The target is an HTH AsnC-type domain-containing protein, or possibly one domain of it.

Target sequence: MASQKSLELDAFDIAILNAVQRCYTTPLRVIGEEVNLSTAAVQRRIKRMEEAGVIVGNVAVVDPERVGKPITVIVEVHAERTNTAAVAALKKALSGPEVQQCYYVTGEADFVLILNVATMTEYEALARRLFDDNDNIKWYHTAVVLNRVKVGLEVPLG

Starting design, an 87-residue minibinder: SSYDSSMEILEKDGYVYVRFESDSPAIALAVYLIGKNNGGEVGNDGNVVYIKYAADNEKLRRFAELLDKNDPEEVLKMFRKDLTGKR

In silico complex, binder last:
């Protein structure tokens, strides 16, 4: 487990983050022209933000419908037991590769998951394995997404 | 919403048999889950959903009647609480 110190972000760091969130492959020179920094200064700031965990990844964003996973569901999960060990076990059980996002939340539910599946049969099998078969899950609620109005990972920065 | 859907209903020997089909796999899954969670025997063939329920099942009779006459998205919002497992 790595401990991360809080990195103070200045206006240039914020401008760089906005540029890279729009397109990570934008050449560093082009970013530098946009934010009024040299290419080298942009590179150092990006590296620093990556090392500090401000930038945690750079990945393609895929449309699930176009890759044969047209059904998106949002699942609210309520645990029976909420002691530290039970929660740690649930976090592990609910964060496998079939789960796009998993959040430990306040409210009536304890977790919120985002899943993308190809068919209703696939969802039934997944829900059985993840939820029905887990003795620490008291109930779960399936919100079937009718329309993916806005989906993304961008964090708005002033 | 503008998804195309169709529905066939047959009542025989004290049971109602519903065949629901939608261009939206999400709508089909929601219909399937509501049927299953309210005492229906459910099946599917792709996005075609089959629900068999006792004719005196007032919840599913109302659900089917609303689906037959209304936009499925509107009906699904009316039955949102019926999407809970492990009740």
């Amino acid at each position: 487990m790595a401990s991360q110190k809080s990195l103070e972000l200045d206006a240039f760091d914020i401008a760089i983050l906005n540029a890279v969130q729009r397109c990570y492959t934008t050449p560093l020179r082009v970013i530098g022209e946009e934010v009024n920094l040299s290419t080298a200064a942009v590179q150092r700031r990006i590296k620093r933000m990556e090392e500090a965990g401000v930038i945690v990844g750079n990945v393609a964003v895929v449309d699930p419908e176009r890759v044969g996973k047209p059904i998106t569901v949002i699942v609210e999960v309520h645990a029976e037991r909420t002691n530290t060990a039970a929660v740690a076990a649930l976090k592990k059980a609910l964060s496998g590769p079939e789960v796009q996002q998993c959040y430990y939340v306040t409210g009536e539910a304890d977790f919120v998951l985002i899943l993308n599946v190809a068919t209703m049969t696939e969802y039934e099998a997944l829900a059985r394995r993840l939820f029905d078969d887990n003795d620490n899950i008291k109930w779960y609620h399936t919100a079937v997404v009718l329309n993916r109005v806005k989906v993304g990972l961008e964090v708005p920065l002033g | 919403s503008s998804y195309d859907s169709s529905m066939e209903i047959l009542e025989k020997d004290g049971y109602v048999y519903v065949r629901f089909e939608s261009d939206s796999p999400a709508i089909a899954l929601a219909v399937y889950l509501i049927g299953k969670n309210n005492g229906g025997e459910v099946g599917n063939d792709g996005n075609v959903v089959y629900i068999k329920y006792a004719a005196d099942n007032e919840k599913l009779r109302r659900f089917a009647e609303l689906l037959d006459k209304n936009d499925p998205e509107e009906v699904l919002k009316m039955f949102r609480k019926d999407l809970t497992g492990k009740r």

The binder's first helix lies across a largely hydrophobic target surface. Binder P25 rests on target P70 and I71, L29 meets M120, Y123 and V144, and K36 forms a salt bridge with E124. Near the binder's C-terminus, L83 and G85 make backbone hydrogen bonds with T142 and Y140 of a target strand. All structures here, and all verdicts on whether binding rises, falls or holds, come from computation rather than measurement.

Each design mutates the parent sequence, meaning the best binder so far. Mutated residues always belong to the binder, and the residues they contact belong to the target.

Problem: Y3, in the binder's N-terminal loop, only grazes target L146. What does Y3→L do?

Solution: Predicted affinity is about the same, and the parent stays. Leucine makes no lasting contact, which suggests that the aromatic ring contributes little.

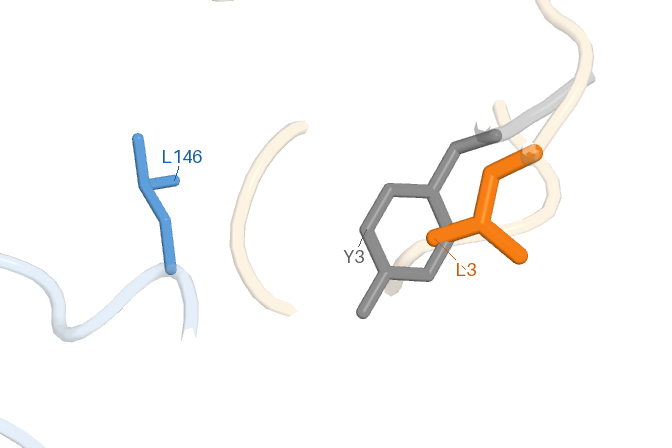
Y3→L near target L146, with the old side chain gray, the new one orange and target residues blue. Here and below, any dashes link polar atoms that lie close in one sampled model; the text counts only contacts that most of the models share.

Problem: R80, in the third helix, has slight contact with target H141. How does R80→A fare?

Solution: The modelled interaction is essentially unchanged, so the mutation is set aside. Alanine brushes H141 too, and the arginine's length and charge appear dispensable.

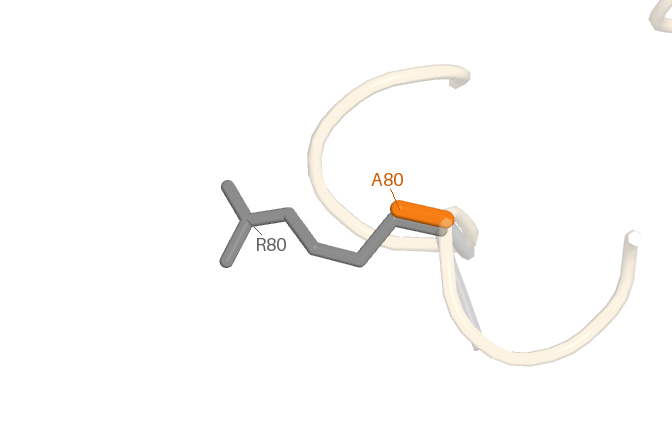
R80→A, with no target residue close enough to draw.

Problem: L29, in the first helix, sits against target M120, Y123 and V144. What follows from L29→G?

Solution: This is a poorer predicted binder, and it cannot be placed reliably on the target. Glycine probably empties a hydrophobic contact, and it may also loosen the helix.

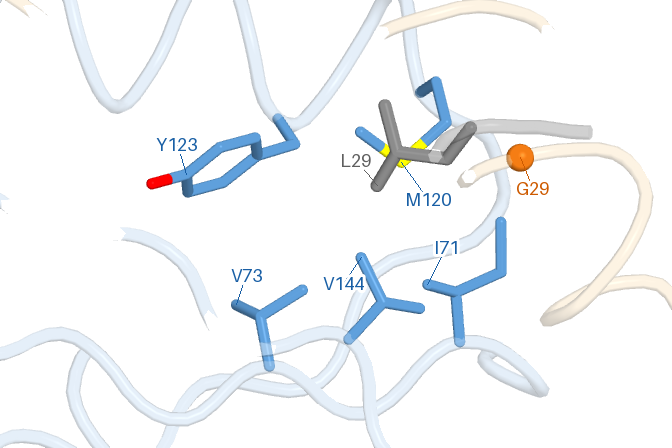
L29→G among target I71, V73, M120, Y123 and V144.

Problem: G85, in the C-terminal strand, hydrogen-bonds backbone to backbone with target Y140. What is the effect of G85→S?

Solution: The predicted gain is large, and this design becomes the parent sequence. Serine keeps the backbone bond and also nestles against Y140. The added contact likely helps, as may serine's lower flexibility, which makes an extended strand easier to hold.

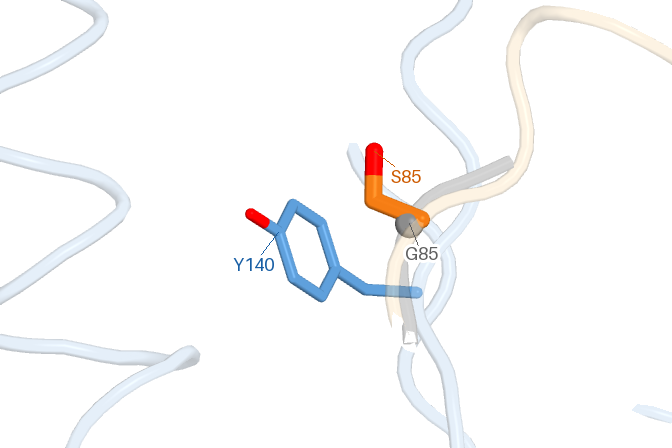
G85→S beside target Y140.

Problem: P25 rests on target P70 and I71, and E73 in the third helix lies against L146. K86 hydrogen-bonds to the target backbone at F131, D132, N134 and I137. What happens with P25→L/E73→D/K86→M?

Solution: The design is expected to be a much weaker binder, and its placement is uncertain. Methionine lacks lysine's hydrogen-bonding amino group, and losing proline may alter the start of the helix, but this design cannot separate the three mutations.

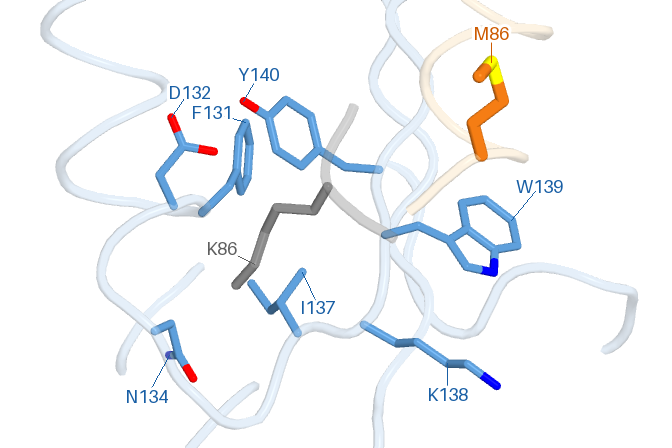
K86→M laid onto the earlier design's pose, near target F131, D132, N134 and I137 to Y140.

Problem: A26, in the first helix, lightly touches target V144 and V145. What does A26→L bring?

Solution: Predicted affinity is far lower, and no dependable binding arrangement emerges. Light contact need not mean spare room: leucine may be too bulky to let the helix settle on the target.

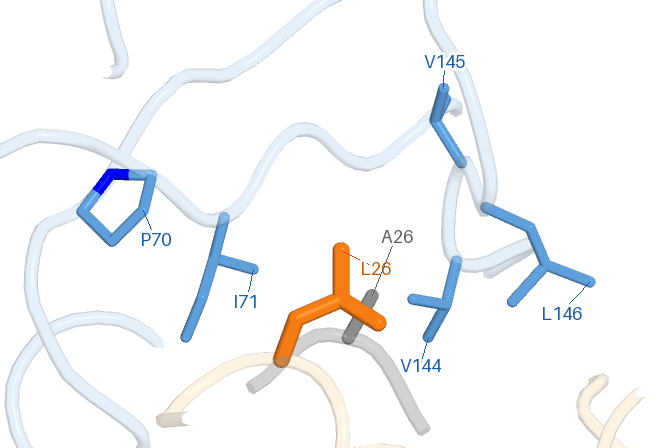
A26→L facing target P70, I71, V144, V145 and L146.

Problem: Binder E73 leans on target L146. What does E73→D do alone?

Solution: Predicted binding holds about level, and the parent is retained. The shorter aspartate hardly reaches L146, while binder I27 gains contact with L146 and A26 with V144, perhaps compensating. This mutation alone does not account for the earlier triple's loss.

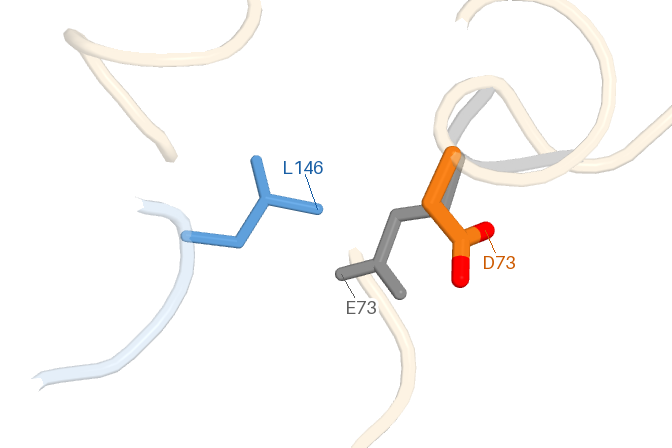
E73→D beside target L146.

Problem: Binder R80 still only skims target H141. How does R80→N compare?

Solution: The modelled interaction gets stronger, and N80 joins S85 in the parent sequence. Asparagine hydrogen-bonds to H141. Since removing the arginine with alanine made no real difference, the benefit probably comes from a short polar group placed where it can meet the histidine.

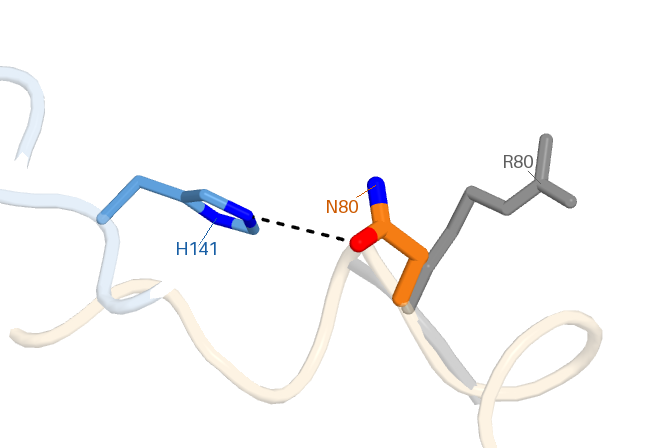
R80→N beside target H141.

Problem: N44, in the third strand, touches target M120 and hydrogen-bonds to T121. What comes of N44→H?

Solution: There is no clear predicted gain or loss, so N44 stays. Histidine contacts M120 and T121 and hydrogen-bonds to T121 and E124. Elsewhere, binder A28 meets M120 and R87 pairs with the backbone of K138. These extra contacts do not explain the flat result.

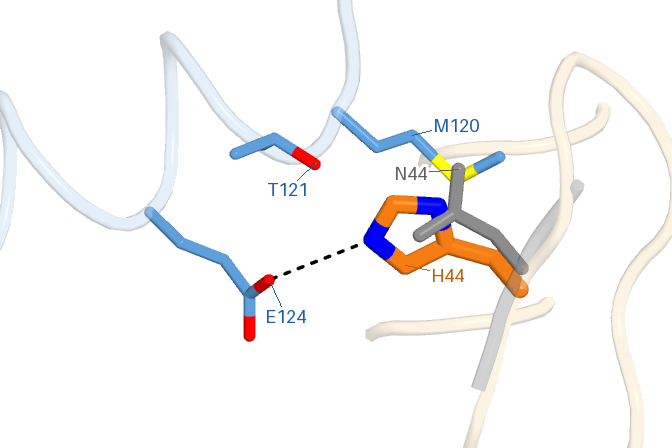
N44→H near target M120, T121 and E124.

Problem: S2, in the N-terminal loop, has no persistent contact with the target. What does S2→N change?

Solution: Predicted affinity hardly moves, and the parent stands. Asparagine also stays out of the interface, as one might expect for a polar swap at a free end.

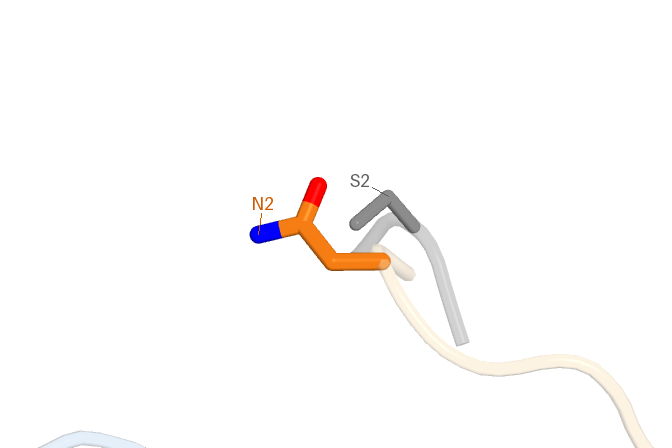
S2→N, with no target residue near enough to show.

Problem: In the first helix, P25 lies on target P70 and I71, A28 grazes M120, and L33 touches T142. What is the result of P25→L/A28→I/L33→M?

Solution: This is a much poorer predicted binder. L25 keeps I71 but loses P70, and I28 has no stable contact. M33 reaches Y123 as well as T142, and binder Y3 bonds to the backbone of L146. Enlarging three side chains may shift the helix, though no single mutation can be blamed.

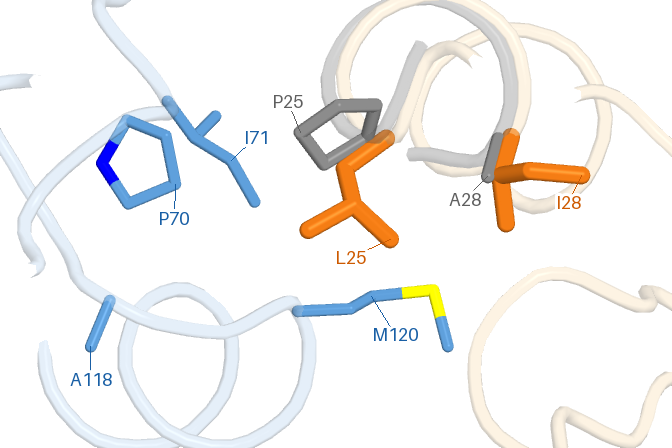
P25→L and A28→I near target P70, I71, A118 and M120.

Problem: L83, at the end of the third helix, contacts target H141 and shares a backbone hydrogen bond with T142. What does L83→Y do?

Solution: The modelled interaction gets weaker. Tyrosine keeps both contacts, but the hydrogen bonds from binder N80 to H141 and from Y32 to E124 disappear. The larger ring may nudge the binder out of position, so that the cost appears at other residues.

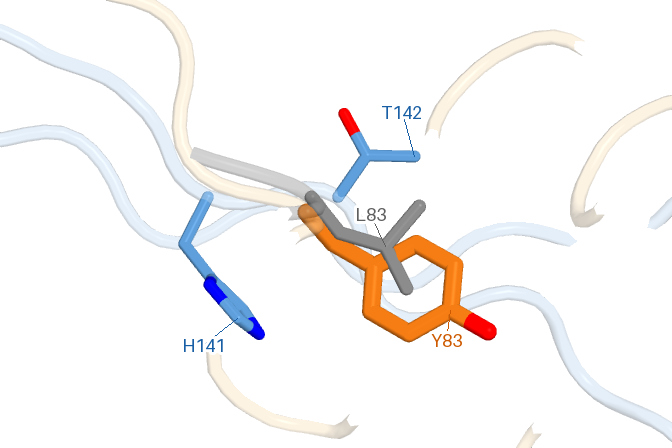
L83→Y beside target H141 and T142.

Problem: G46, in a loop, brushes target M120. N80 hydrogen-bonds to H141, while L83 touches H141 and pairs with the backbone of T142. How does G46→M/N80→T/L83→N fare?

Solution: The predicted loss is large. M46 still only brushes M120, and T80 bonds to H141 through the backbone. N83 adds a bond to the T142 backbone but gives up its contact with H141, while binder L33 gains Y123. A poorer fit around H141 is plausible, but so is strain from replacing a loop glycine.

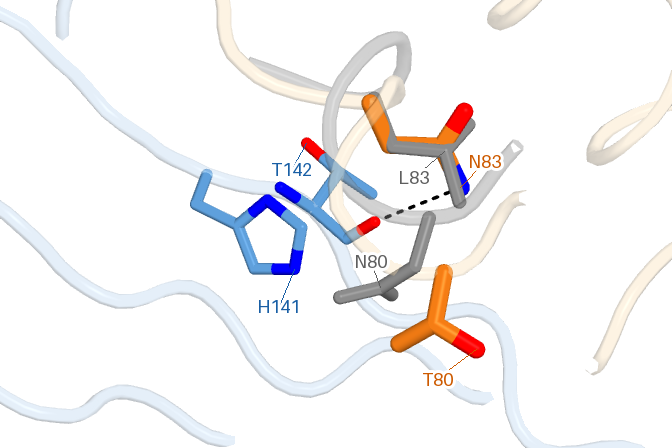
L83→N and N80→T near target H141 and T142.

Problem: P25 sits on target P70 and I71, L83 engages H141 and T142, and K86 now just grazes K138. What follows from P25→V/L83→F/K86→P?

Solution: Predicted affinity drops sharply. V25 keeps its partners, and P86 lightly touches K138 and W139. F83 retains the backbone bond but loses H141. The hydrogen bonds of binder Y32 and N80 vanish, as they did with tyrosine at 83, so the aromatic ring is a suspect, although either other mutation could contribute.

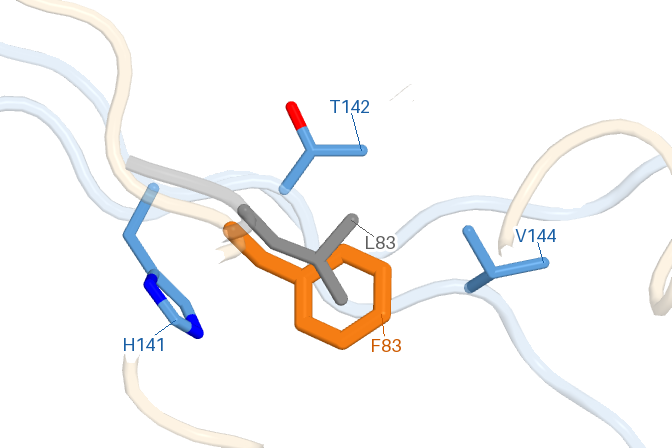
L83→F near target H141, T142 and V144.

Problem: Binder L29 contacts target M120, Y123 and V144. What is the effect of L29→M?

Solution: The design is expected to be a weaker binder. Methionine keeps M120 and Y123 and reaches target I71 and V73, but loses V144. Its flexible, unbranched chain may fill this space less snugly than leucine, despite being hydrophobic too.

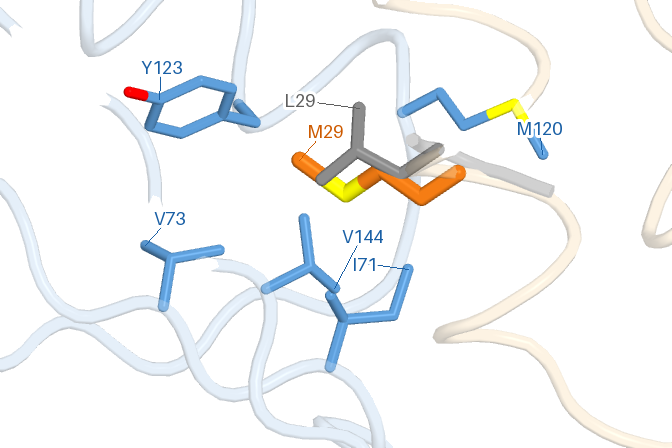
L29→M among target I71, V73, M120, Y123 and V144.

Problem: Y32, in the first helix, lies against target M120 and E124 and hydrogen-bonds to E124. Loop residue N47 skims M120. R87, at the C-terminus, bonds to the backbone of F131, N134 and I137. What happens with Y32→S/N47→Y/R87→Q?

Solution: Predicted affinity is lower. S32 scarcely reaches M120 and E124, Y47 finds no regular partner, and Q87 only grazes K138 and W139. Binder Y3 and A28 gain contacts with L146 and M120, respectively. The lost hydrogen bonds at 32 and 87 could both matter, but their effects are not isolated.

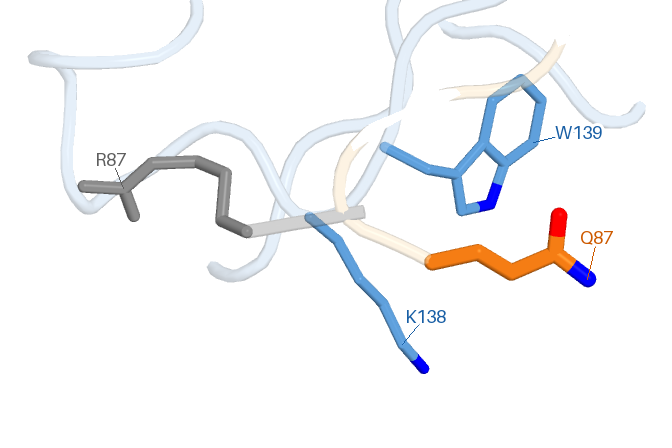
R87→Q near target K138 and W139, with the old binder laid onto the new pose.

Problem: Y32 touches target M120 and bonds to E124, L33 contacts T142, and N44 touches M120 and bonds to T121. What does Y32→S/L33→I/N44→H do?

Solution: This is a better predicted binder, and all three mutations enter the parent sequence. S32 largely withdraws, I33 keeps T142, and H44 lies against M120, T121 and E124, hydrogen-bonding to E124. Binder I27 and A28 gain contacts with L146 and M120, respectively. Histidine may take over the tyrosine's role while the helix settles closer. N44→H was neutral alone, so the credit belongs to the combination.

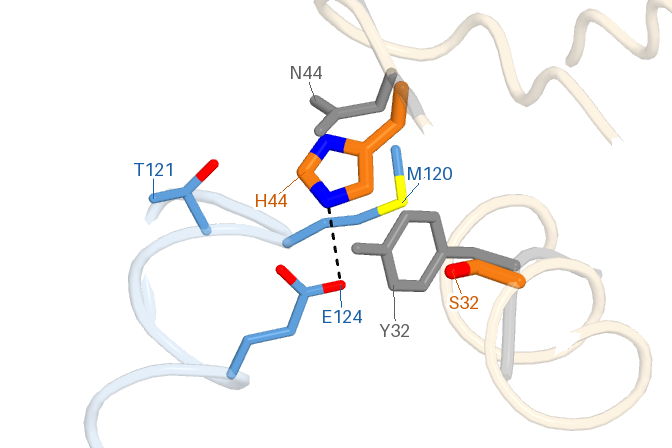
N44→H and Y32→S near target M120, T121 and E124.

Problem: In this parent, L29 again meets target M120, Y123 and V144. How does L29→V compare?

Solution: The result is a predicted loss, and leucine stays. Valine touches I71, M120 and V144 but no longer reaches Y123, while binder A26 gains V144. Together with glycine and methionine, this suggests that the site needs leucine's particular length and branching.

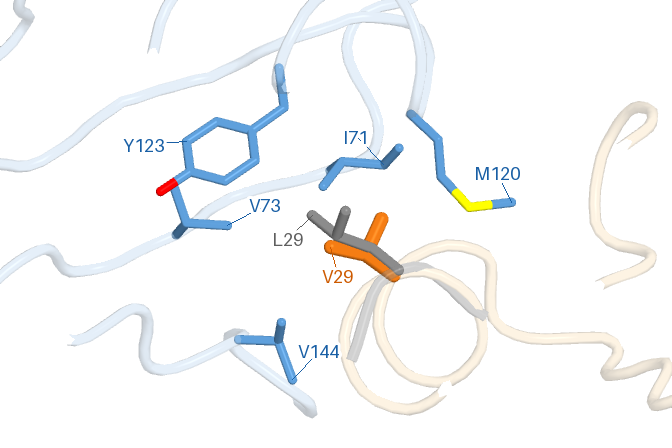
L29→V among target I71, V73, M120, Y123 and V144.

The best design overall carries Y32→S/L33→I/N44→H/R80→N/G85→S. It is expected to be a much stronger binder than the starting design, and its interface is modelled with confidence.

Final sequence: SSYDSSMEILEKDGYVYVRFESDSPAIALAVSIIGKNNGGEVGHDGNVVYIKYAADNEKLRRFAELLDKNDPEEVLKMFNKDLTSKR

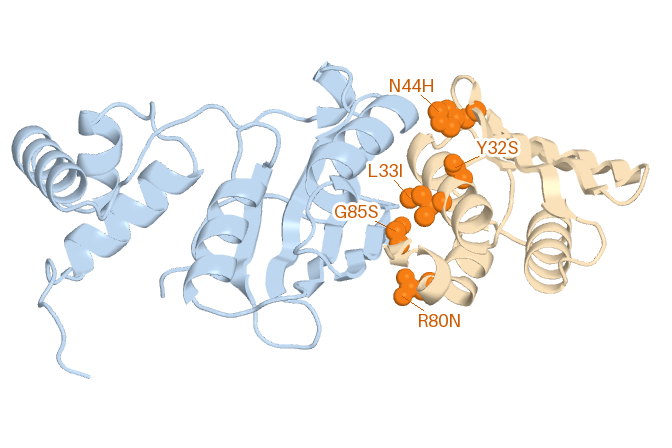
The whole final complex, with the target pale blue, the binder pale orange and the side chains that differ from the start shown as orange spheres.

The predictions favor a close-fitting helix on the target's hydrophobic surface. Binder position 29 does best with leucine, which spans target M120, Y123 and V144, and position 26 with alanine rather than a bulky leucine. Proline at 25, on P70 and I71, is the cautious choice, although its replacements were only tried alongside other mutations. Around target E124, the best design keeps the K36 salt bridge and combines histidine at 44 with serine at 32 and isoleucine at 33.

Along the target strand from Y140 to T142, the predictions favor backbone pairing supported by modestly sized side chains: serine at 85 against Y140, asparagine at 80 bonding to H141, and leucine rather than an aromatic ring at 83. Designs that replace the basic residues at 86 or 87 fare poorly, though always with other mutations present. The swaps at binder positions 2, 3 and 73 make little predicted difference. Avoid adding bulk at the snug positions, and do not assume that extra contacts will raise predicted affinity, especially when they displace existing ones.